The target is a phage portal protein from Burkholderiaceae.

Target sequence: MSAHAYIQWADVPQQLIDTSRQHVDEITEAQIVAFDGCPISGQLFQGSAEYVPHPADIKSLQVEYSFPRAVELRHALVDWFWYHGIHFMVVM

Starting nanobody, numbered sequentially along the chain: EVQLVESGGGLVQAGGSLRLFCAASGFTFSNSDMAWLRQAPGKRREWVATIRSNGYTAYADSVKDRFTISRDNAKNTVSLQMNSLKPEDTAIYFCARGLVLGDLEDEEDYAYWGQGTQVTVSS

Computed backbone of the complex, before any changes:
């Protein structure tokens, strides 16, 4: 029953994309992305175009985050999204 | 093959200090989130501290301000500095590697465990 936060790749400022680090996790095989200044890594995946926060720019790449239960970490993640103007959706 | 080997445990008097070490191999350590968990006799394994690949740290309330987790990516090690030890800190301490999609504050959010190292704090 973990909450997840989703952002669209297309909403991420290009500077953050250019400095991001990506790798394939050797254990889970998930594609992992780490953005500069973001407190946690997320999973980059090909999302569905049917349900996106920004219907005007339906690119299928999304980043999924485990929405932190720890209040301080959760606030840091949300602050990072807001500081960079990144829309996010929390799904329970 | 993933291996996590804990060391540095022992017997210490209340109020004392101890430093635990975890040597990791078989995965790309610098990309991994790491943690210490502990299991006291008759209790479930509980989360103690996490250090993420980017250096962000988090601590259980019971150890906050007394324990410090750190990592050395050049040596593939995680350390736990434990100060102001209390008898209730007595437990087997385990090093663990985190799962990507967990919040990393419960034992279910971790895969790959070491054998543990015993810490005993006498009153």
């Amino acid at each position: 029953m973990s909450a997840h936060a989703y952002i669209q790749w297309a909403d991420v400022p290009q500077q953050l994309i250019d400095t991001s680090r990506q790798h394939v996790d050797e254990i889970t095989e998930a594609q992992i992305v780490a953005f500069d200044g973001c407190p946690i890594s997320g999973q980059l995946f090909q999302g569905s175009a049917e349900y996106v926060p920004h219907p005007a720019d339906i690119k299928s790449l999304q980043v999924e985050y485990s929405f932190p239960r720890a209040v301080e970490l959760r606030h840091a993640l949300v602050d990072w999204f807001w500081y960079h103007g990144i829309h996010f959706m929390v799904v329970m | 093959e993933v291996q996590l080997v804990e060391s540095g445990g022992g017997l210490v008097q209340a109020g004392g200090s101890l430093r635990l070490f975890c040597a990791a191999s078989g995965f790309t350590f610098s990309n991994s989130d790491m943690a210490w968990l502990r299991q006291a006799p008759g209790k479930r394994r509980e989360w103690v501290a996490t250090i993420r690949s980017n250096g962000y740290t988090a601590y259980a309330d019971s150890v906050k301000d007394r324990f410090t987790i750190s990592r050395d990516n050049a040596k593939n090690t995680v350390s736990l500095q434990m100060n102001s030890l209390k008898p209730e800190d007595t437990a087997i301490y385990f090093c663990a590697r985190g799962l990507v999609l967990g919040d990393l504050e419960d034992e279910e959010d971790y895969a790959y465990w070491g054998q543990g190292t015993q810490v005993t704090v006498s009153s």

All structures and binding effects here are model predictions, so experiments might show something different.

## Tyrosine at 97

Problem: Binder Arg97, in CDR3, forms a salt bridge with target Asp25 and rests against Ile27. Is arginine 97 to tyrosine an upgrade?

Solution: No, a predicted downgrade. The variant cannot be placed reliably on the target. Tyrosine is uncharged, so losing the salt bridge is a likely cause.

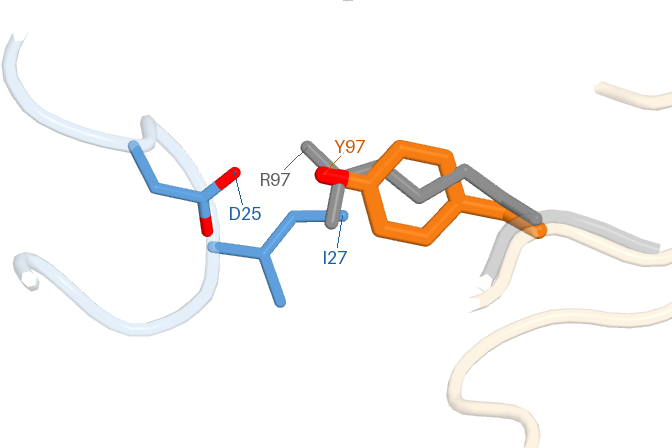
Arginine 97 to tyrosine is overlaid on the earlier pose, with the old side chain gray, the new one orange, and target Asp25 and Ile27 blue. Dashes in these pictures mark polar contacts in a single prediction; the discussion ignores those that don't recur across predictions.

## Glutamate at 97

Problem: Does arginine 97 to glutamate, at the same contact with target Asp25 and Ile27, leave binding unchanged?

Solution: No, predicted binding goes down, and no trustworthy arrangement emerges. A negative side chain would probably repel the aspartate that arginine attracts.

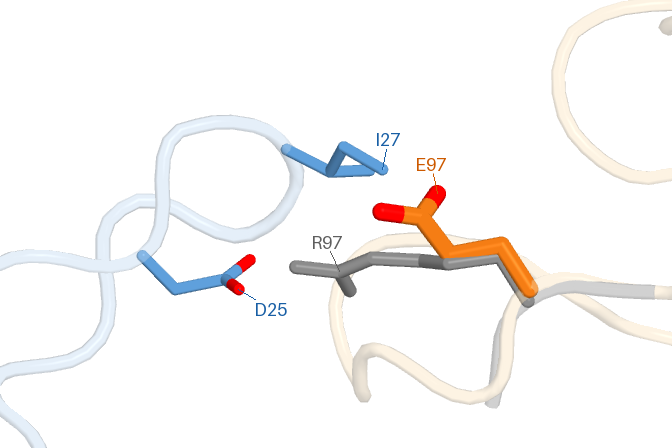
Arginine 97 to glutamate is overlaid on the earlier pose beside target Asp25 and Ile27.

## Lysine at 97

Problem: Arginine 97 to lysine keeps a positive charge at the position facing target Asp25 and Ile27. Is it affinity-enhancing, affinity-reducing, or neutral?

Solution: Affinity-reducing in the prediction, with the binder's placement again uncertain. Charge alone seems insufficient: arginine's reach and flat, hydrogen-bonding tip may both matter. The parent sequence keeps Arg97.

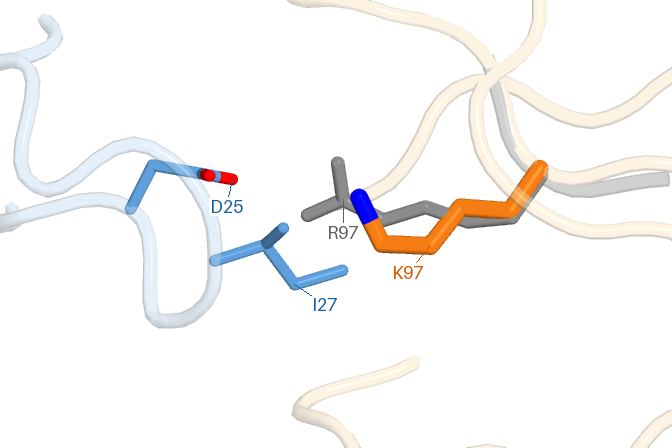
Arginine 97 to lysine appears with target Asp25 and Ile27.

## Threonine at 58

Problem: Binder Ala58, in CDR2, has no consistent contact with the target. Does alanine 58 to threonine make a weaker or stronger partner?

Solution: Stronger, the model suggests. Thr58 meets Leu73 on a target helix, and binder Tyr56 gains contact with target Pro39. The larger side chain probably spans a gap that alanine leaves open. Thr58 joins the parent sequence.

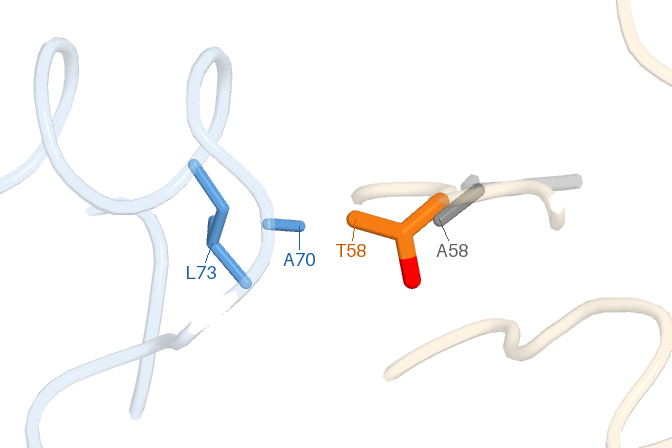
Alanine 58 to threonine appears with target Ala70 and Leu73.

## Phenylalanine at 56

Problem: Binder Tyr56, in CDR2, lies against target Pro39 and Leu73. Is tyrosine 56 to phenylalanine an upgrade?

Solution: No, more of a sidegrade in the model. Phenylalanine keeps both contacts, suggesting that the ring does the work and the hydroxyl adds little at this stage. Tyr56 stays.

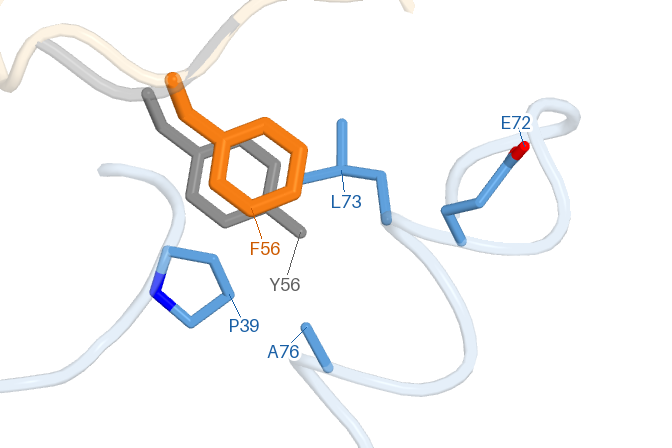
Tyrosine 56 to phenylalanine appears with target Pro39, Glu72, Leu73 and Ala76.

## Valine at 52

Problem: Binder Arg52, in CDR2, leans on target Ile40. Does arginine 52 to valine leave binding unchanged?

Solution: Yes, predicted binding is about the same, although the binder shifts and Val52 meets target Pro39. Binder Asn31 and Asp33 gain hydrogen bonds to target His23 and Ser41, respectively, while bonds to target Cys38 and Ser66 and one contact with Asp25 disappear. These changes may cancel out. Arg52 stays.

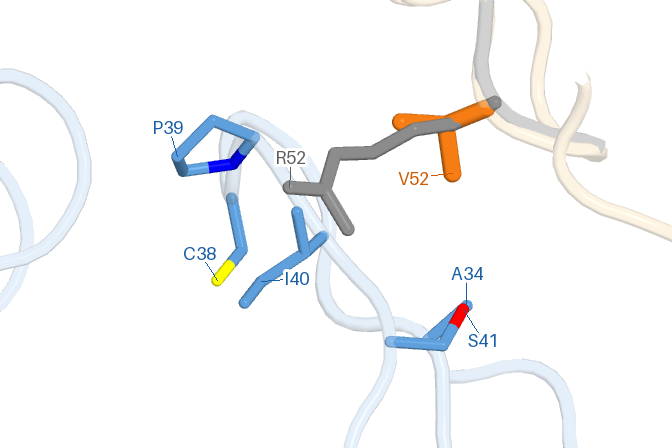
Arginine 52 to valine appears near target Pro39, Ile40 and Ser41, with the old binder overlaid on the new pose.

## Glutamine at 31

Problem: Binder Asn31, in CDR1, touches His23 on a target strand. Is asparagine 31 to glutamine affinity-enhancing, affinity-reducing, or neutral?

Solution: Neutral, as computed. The longer amide touches the same histidine, apparently adding nothing useful. The parent sequence keeps Asn31.

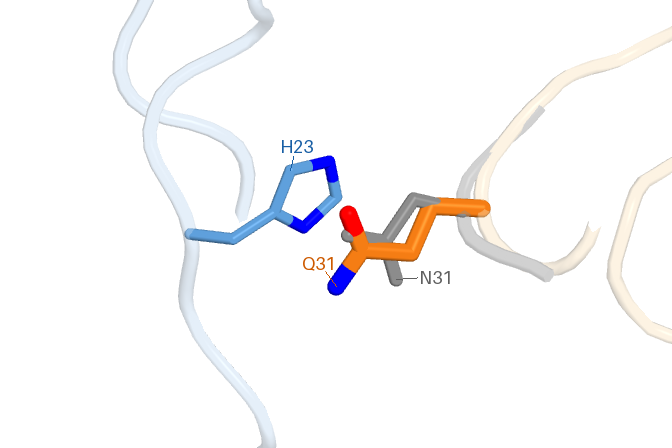
Asparagine 31 to glutamine appears with target His23.

## Phenylalanine at 58

Problem: Binder Thr58 sits against target Leu73. Does threonine 58 to phenylalanine make a weaker or stronger partner?

Solution: Weaker, by prediction. Phe58 finds no lasting contact, and binder Asn54, Tyr56 and Glu105 lose their respective contacts with target Cys38, Pro39 and Ala70. The rigid ring may fit poorly and disturb its neighbours. Thr58 stays.

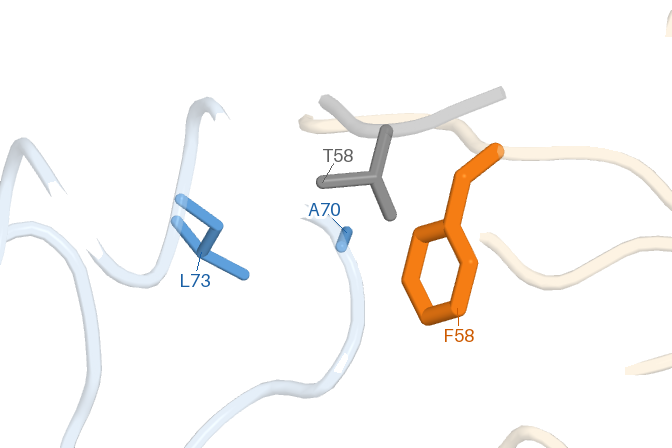
Threonine 58 to phenylalanine appears with target Ala70 and Leu73.

## Tryptophan at 54

Problem: Binder Asn54, in CDR2, hydrogen-bonds to the backbone of target Cys38 and Pro39. Is asparagine 54 to tryptophan an upgrade?

Solution: No, a computed downgrade, with no dependable picture of the complex. Tryptophan is probably too bulky for such a close approach to the target loop. The replacement is dropped.

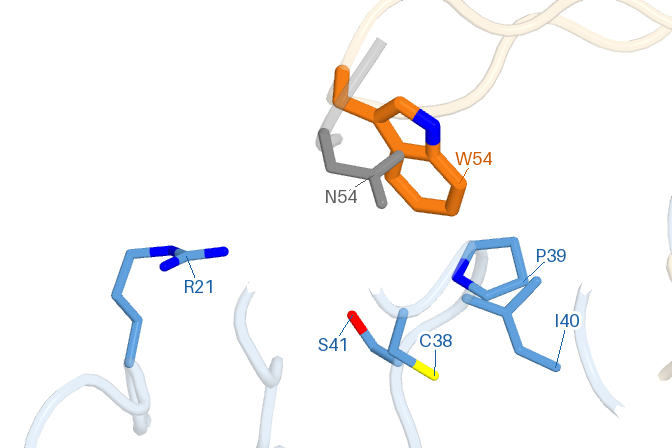
Asparagine 54 to tryptophan appears with target Arg21 and Cys38 through Ser41.

## Tryptophan at 52

Problem: Binder Arg52 contacts target Ile40. Does arginine 52 to tryptophan leave binding unchanged?

Solution: No, modelled binding goes down. Trp52 still touches target Ile40 and also reaches Leu73, so the contacts do not explain the decline. Arg52 stays.

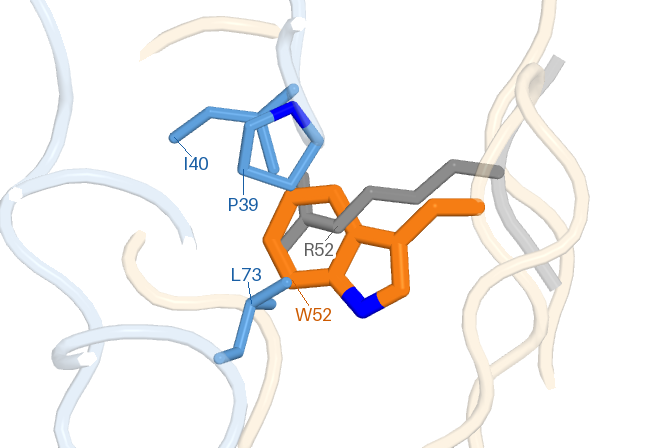
Arginine 52 to tryptophan appears with target Pro39, Ile40 and Leu73.

## Serine at 102

Problem: Binder Gly102, in CDR3, only grazes target Ser66. Is glycine 102 to serine affinity-enhancing, affinity-reducing, or neutral?

Solution: Affinity-enhancing, by a large predicted margin. Ser102 itself hardly engages the target, but its neighbours rearrange. Binder Asp103 gains a hydrogen bond to target Ser66 as binder Leu101 loses one. Leu101 also trades target Glu64 for Gly42, binder Val100 reaches target Thr28, and binder Glu105 leaves target Ala70. Replacing flexible glycine may steady the loop in a useful shape. Ser102 joins the parent sequence.

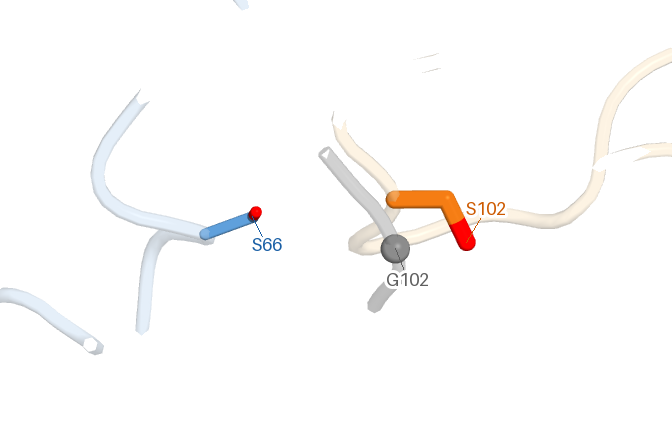
Glycine 102 to serine appears with target Ser66.

## Arginine at 28

Problem: Binder Thr28, in CDR1, hydrogen-bonds to target Glu26 through both backbone and side chain. Does threonine 28 to arginine make a weaker or stronger partner?

Solution: Much weaker, the model indicates. Only the backbone bond survives, and no salt bridge forms despite the opposite charges. Threonine's short side chain seems to place its hydroxyl just where the glutamate can use it. Thr28 stays.

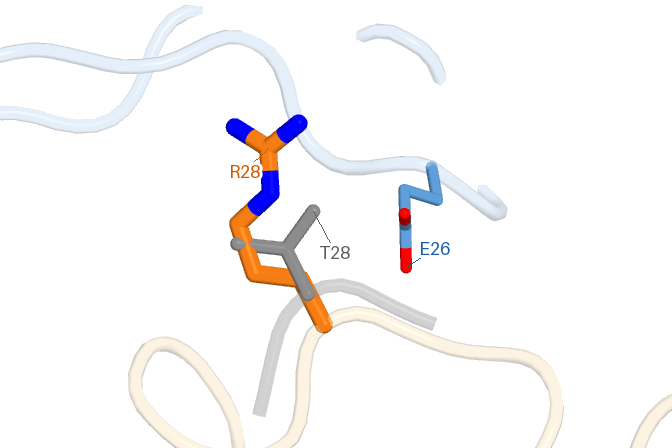
Threonine 28 to arginine appears with target Glu26.

## Glycine at 106

Problem: Binder Asp106, in CDR3, forms a salt bridge with target Arg69. Is aspartate 106 to glycine an upgrade?

Solution: No, a predicted downgrade. Gly106 makes no stable contact. Binder Asp103 exchanges its bond to target Ser66 and its packing against Arg69 for contacts with Pro68 and the Arg69 backbone, while binder Asn54 loses its bond to target Pro39. The missing charge pair and a looser loop could both contribute. Asp106 stays.

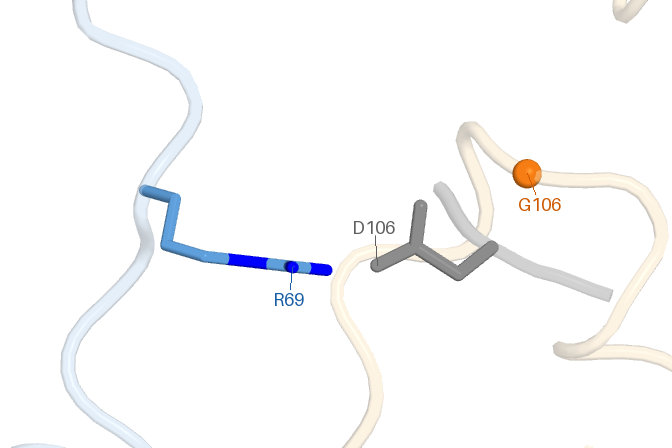
Aspartate 106 to glycine appears with target Arg69.

## Phenylalanine at 54

Problem: Binder Asn54 bonds to the target backbone at Cys38 and Pro39. Does asparagine 54 to phenylalanine leave binding unchanged?

Solution: No, computed binding goes down. The ring settles against target Arg21, Ala34 and Phe35, which apparently does not compensate for the lost hydrogen bonds. The parent sequence is unchanged.

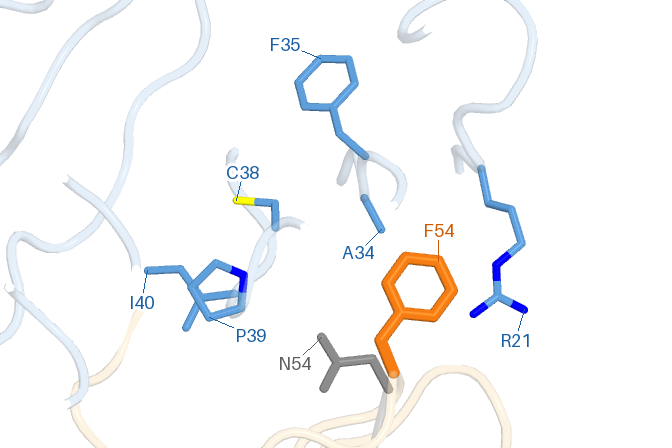
Asparagine 54 to phenylalanine appears with target Arg21, Ala34, Phe35, Cys38 and Pro39.

## Serine at 54

Problem: Is asparagine 54 to serine, at those same bonds to target Cys38 and Pro39, affinity-enhancing, affinity-reducing, or neutral?

Solution: Affinity-enhancing, as modelled. Ser54 gives up the bond to target Cys38 but keeps the one to Pro39 and nestles against that proline. Binder Tyr56 gains a hydrogen bond to the backbone of target Glu72. A smaller polar residue may let CDR2 sit closer. Ser54 joins the parent sequence.

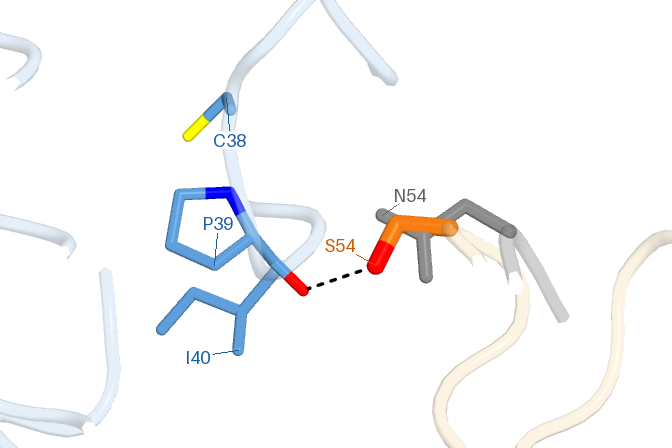
Asparagine 54 to serine appears with target Cys38, Pro39 and Ile40.

## Tyrosine at 102

Problem: Binder Ser102 just brushes target Ser66. Does serine 102 to tyrosine make a weaker or stronger partner?

Solution: Apparently neither, in the prediction. Tyr102 is equally peripheral, though binder Leu101 and Asp103 gain contacts with target Tyr65 and Pro68, respectively. Such different side chains performing alike supports the idea that this position acts through loop shape. Ser102 stays.

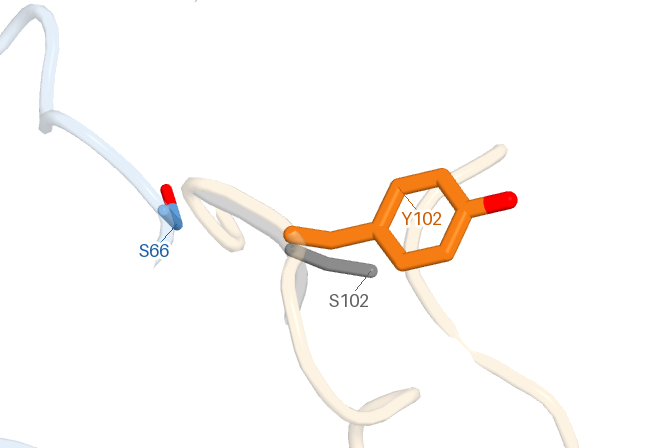
Serine 102 to tyrosine appears with target Ser66.

## Leucine at 56

Problem: Binder Tyr56 now touches target Pro39, Leu73 and Ala76 and bonds to the Glu72 backbone. Is tyrosine 56 to leucine an upgrade?

Solution: No, a large predicted downgrade. Leucine retains target Pro39 and Leu73 but misses Ala76 and Glu72, and binder Thr58 loses contact with target Leu73. Since phenylalanine is tolerated in an earlier parent sequence, the broad aromatic ring probably matters, though the lost hydrogen bond may contribute. Tyr56 stays.

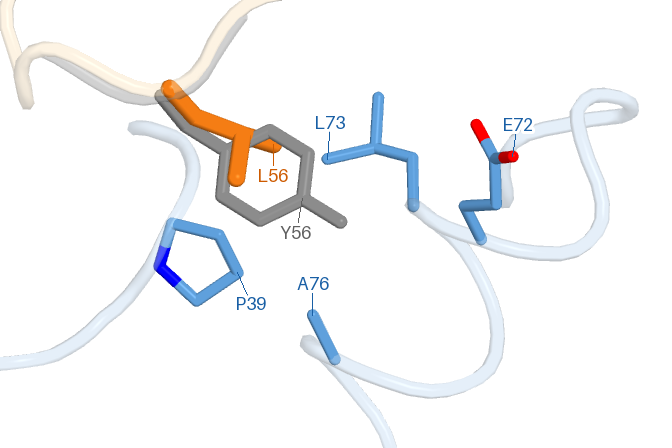
Tyrosine 56 to leucine appears with target Pro39, Glu72, Leu73 and Ala76.

## Tryptophan at 58

Problem: Binder Thr58 rests on target Leu73. Does threonine 58 to tryptophan leave binding unchanged?

Solution: No, binding is expected to fall. Trp58 touches target Ala70 and Glu72 instead of Leu73. As with phenylalanine, a bulky ring seems unable to keep the useful leucine contact. Thr58 stays.

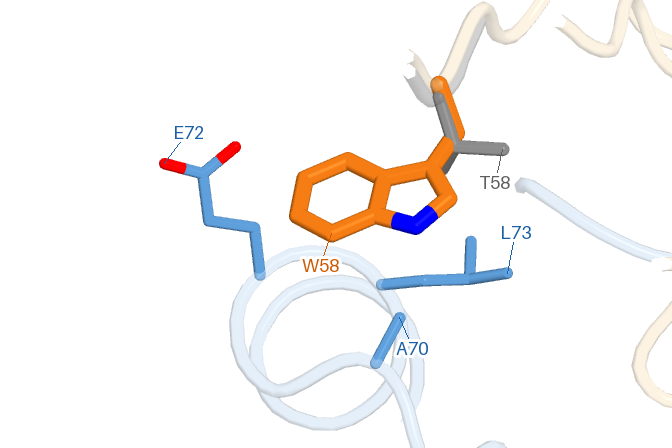
Threonine 58 to tryptophan appears with target Ala70, Glu72 and Leu73.

## Methionine at 58

Problem: Is threonine 58 to methionine, at the same contact with target Leu73, affinity-enhancing, affinity-reducing, or neutral?

Solution: Neutral, by prediction. Met58 keeps that contact, probably because its flexible chain can adapt. Binder Tyr56 loses its bond to target Glu72, and binder Arg97 switches its salt bridge from target Asp25 to Glu26. Thr58 stays.

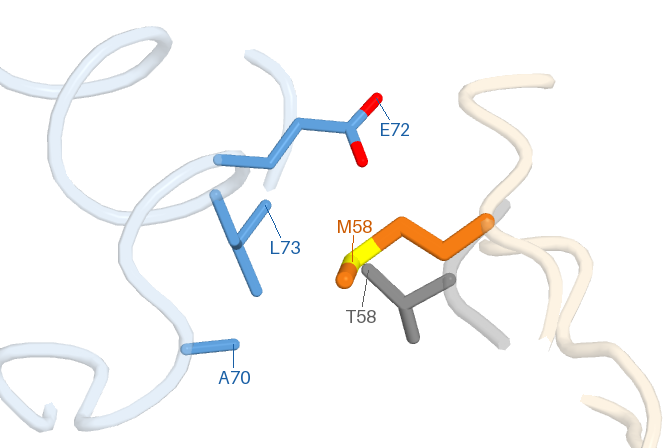
Threonine 58 to methionine appears with target Ala70, Glu72 and Leu73.

## What the target wants

The best design carries alanine 58 to threonine, glycine 102 to serine and asparagine 54 to serine. It is predicted to bind far better than the starting nanobody, with a confidently modelled interface.

Final sequence: EVQLVESGGGLVQAGGSLRLFCAASGFTFSNSDMAWLRQAPGKRREWVATIRSSGYTTYADSVKDRFTISRDNAKNTVSLQMNSLKPEDTAIYFCARGLVLSDLEDEEDYAYWGQGTQVTVSS

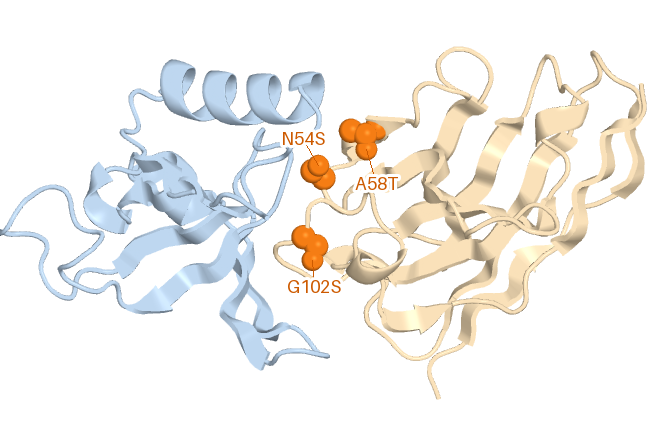
The final complex has the target in pale blue, the binder in pale orange, and the replaced side chains as orange spheres.

The predictions favor specific polar partners at two target patches. Around target Asp25 and Glu26, they favor binder Arg97 for its salt bridge and Thr28 for its hydrogen bonds, with binder Leu99 and Tyr112 covering the adjacent target Ile27. At target Arg69, they favor negative charge, supplied by binder Asp103 and Asp106.

Across target Pro39 and the Leu73 helix, they favor a small hydrogen-bonding residue at binder position 54, an aromatic ring at 56, and threonine or methionine at 58. At binder position 102, serine is preferred to glycine, and tyrosine does about as well as serine.

The predictions argue against tyrosine, glutamate or even lysine at binder position 97, arginine at 28, leucine at 56 and glycine at 106. They also disfavor tryptophan at 52 and large rings at 54 or 58, even where those rings find new contacts.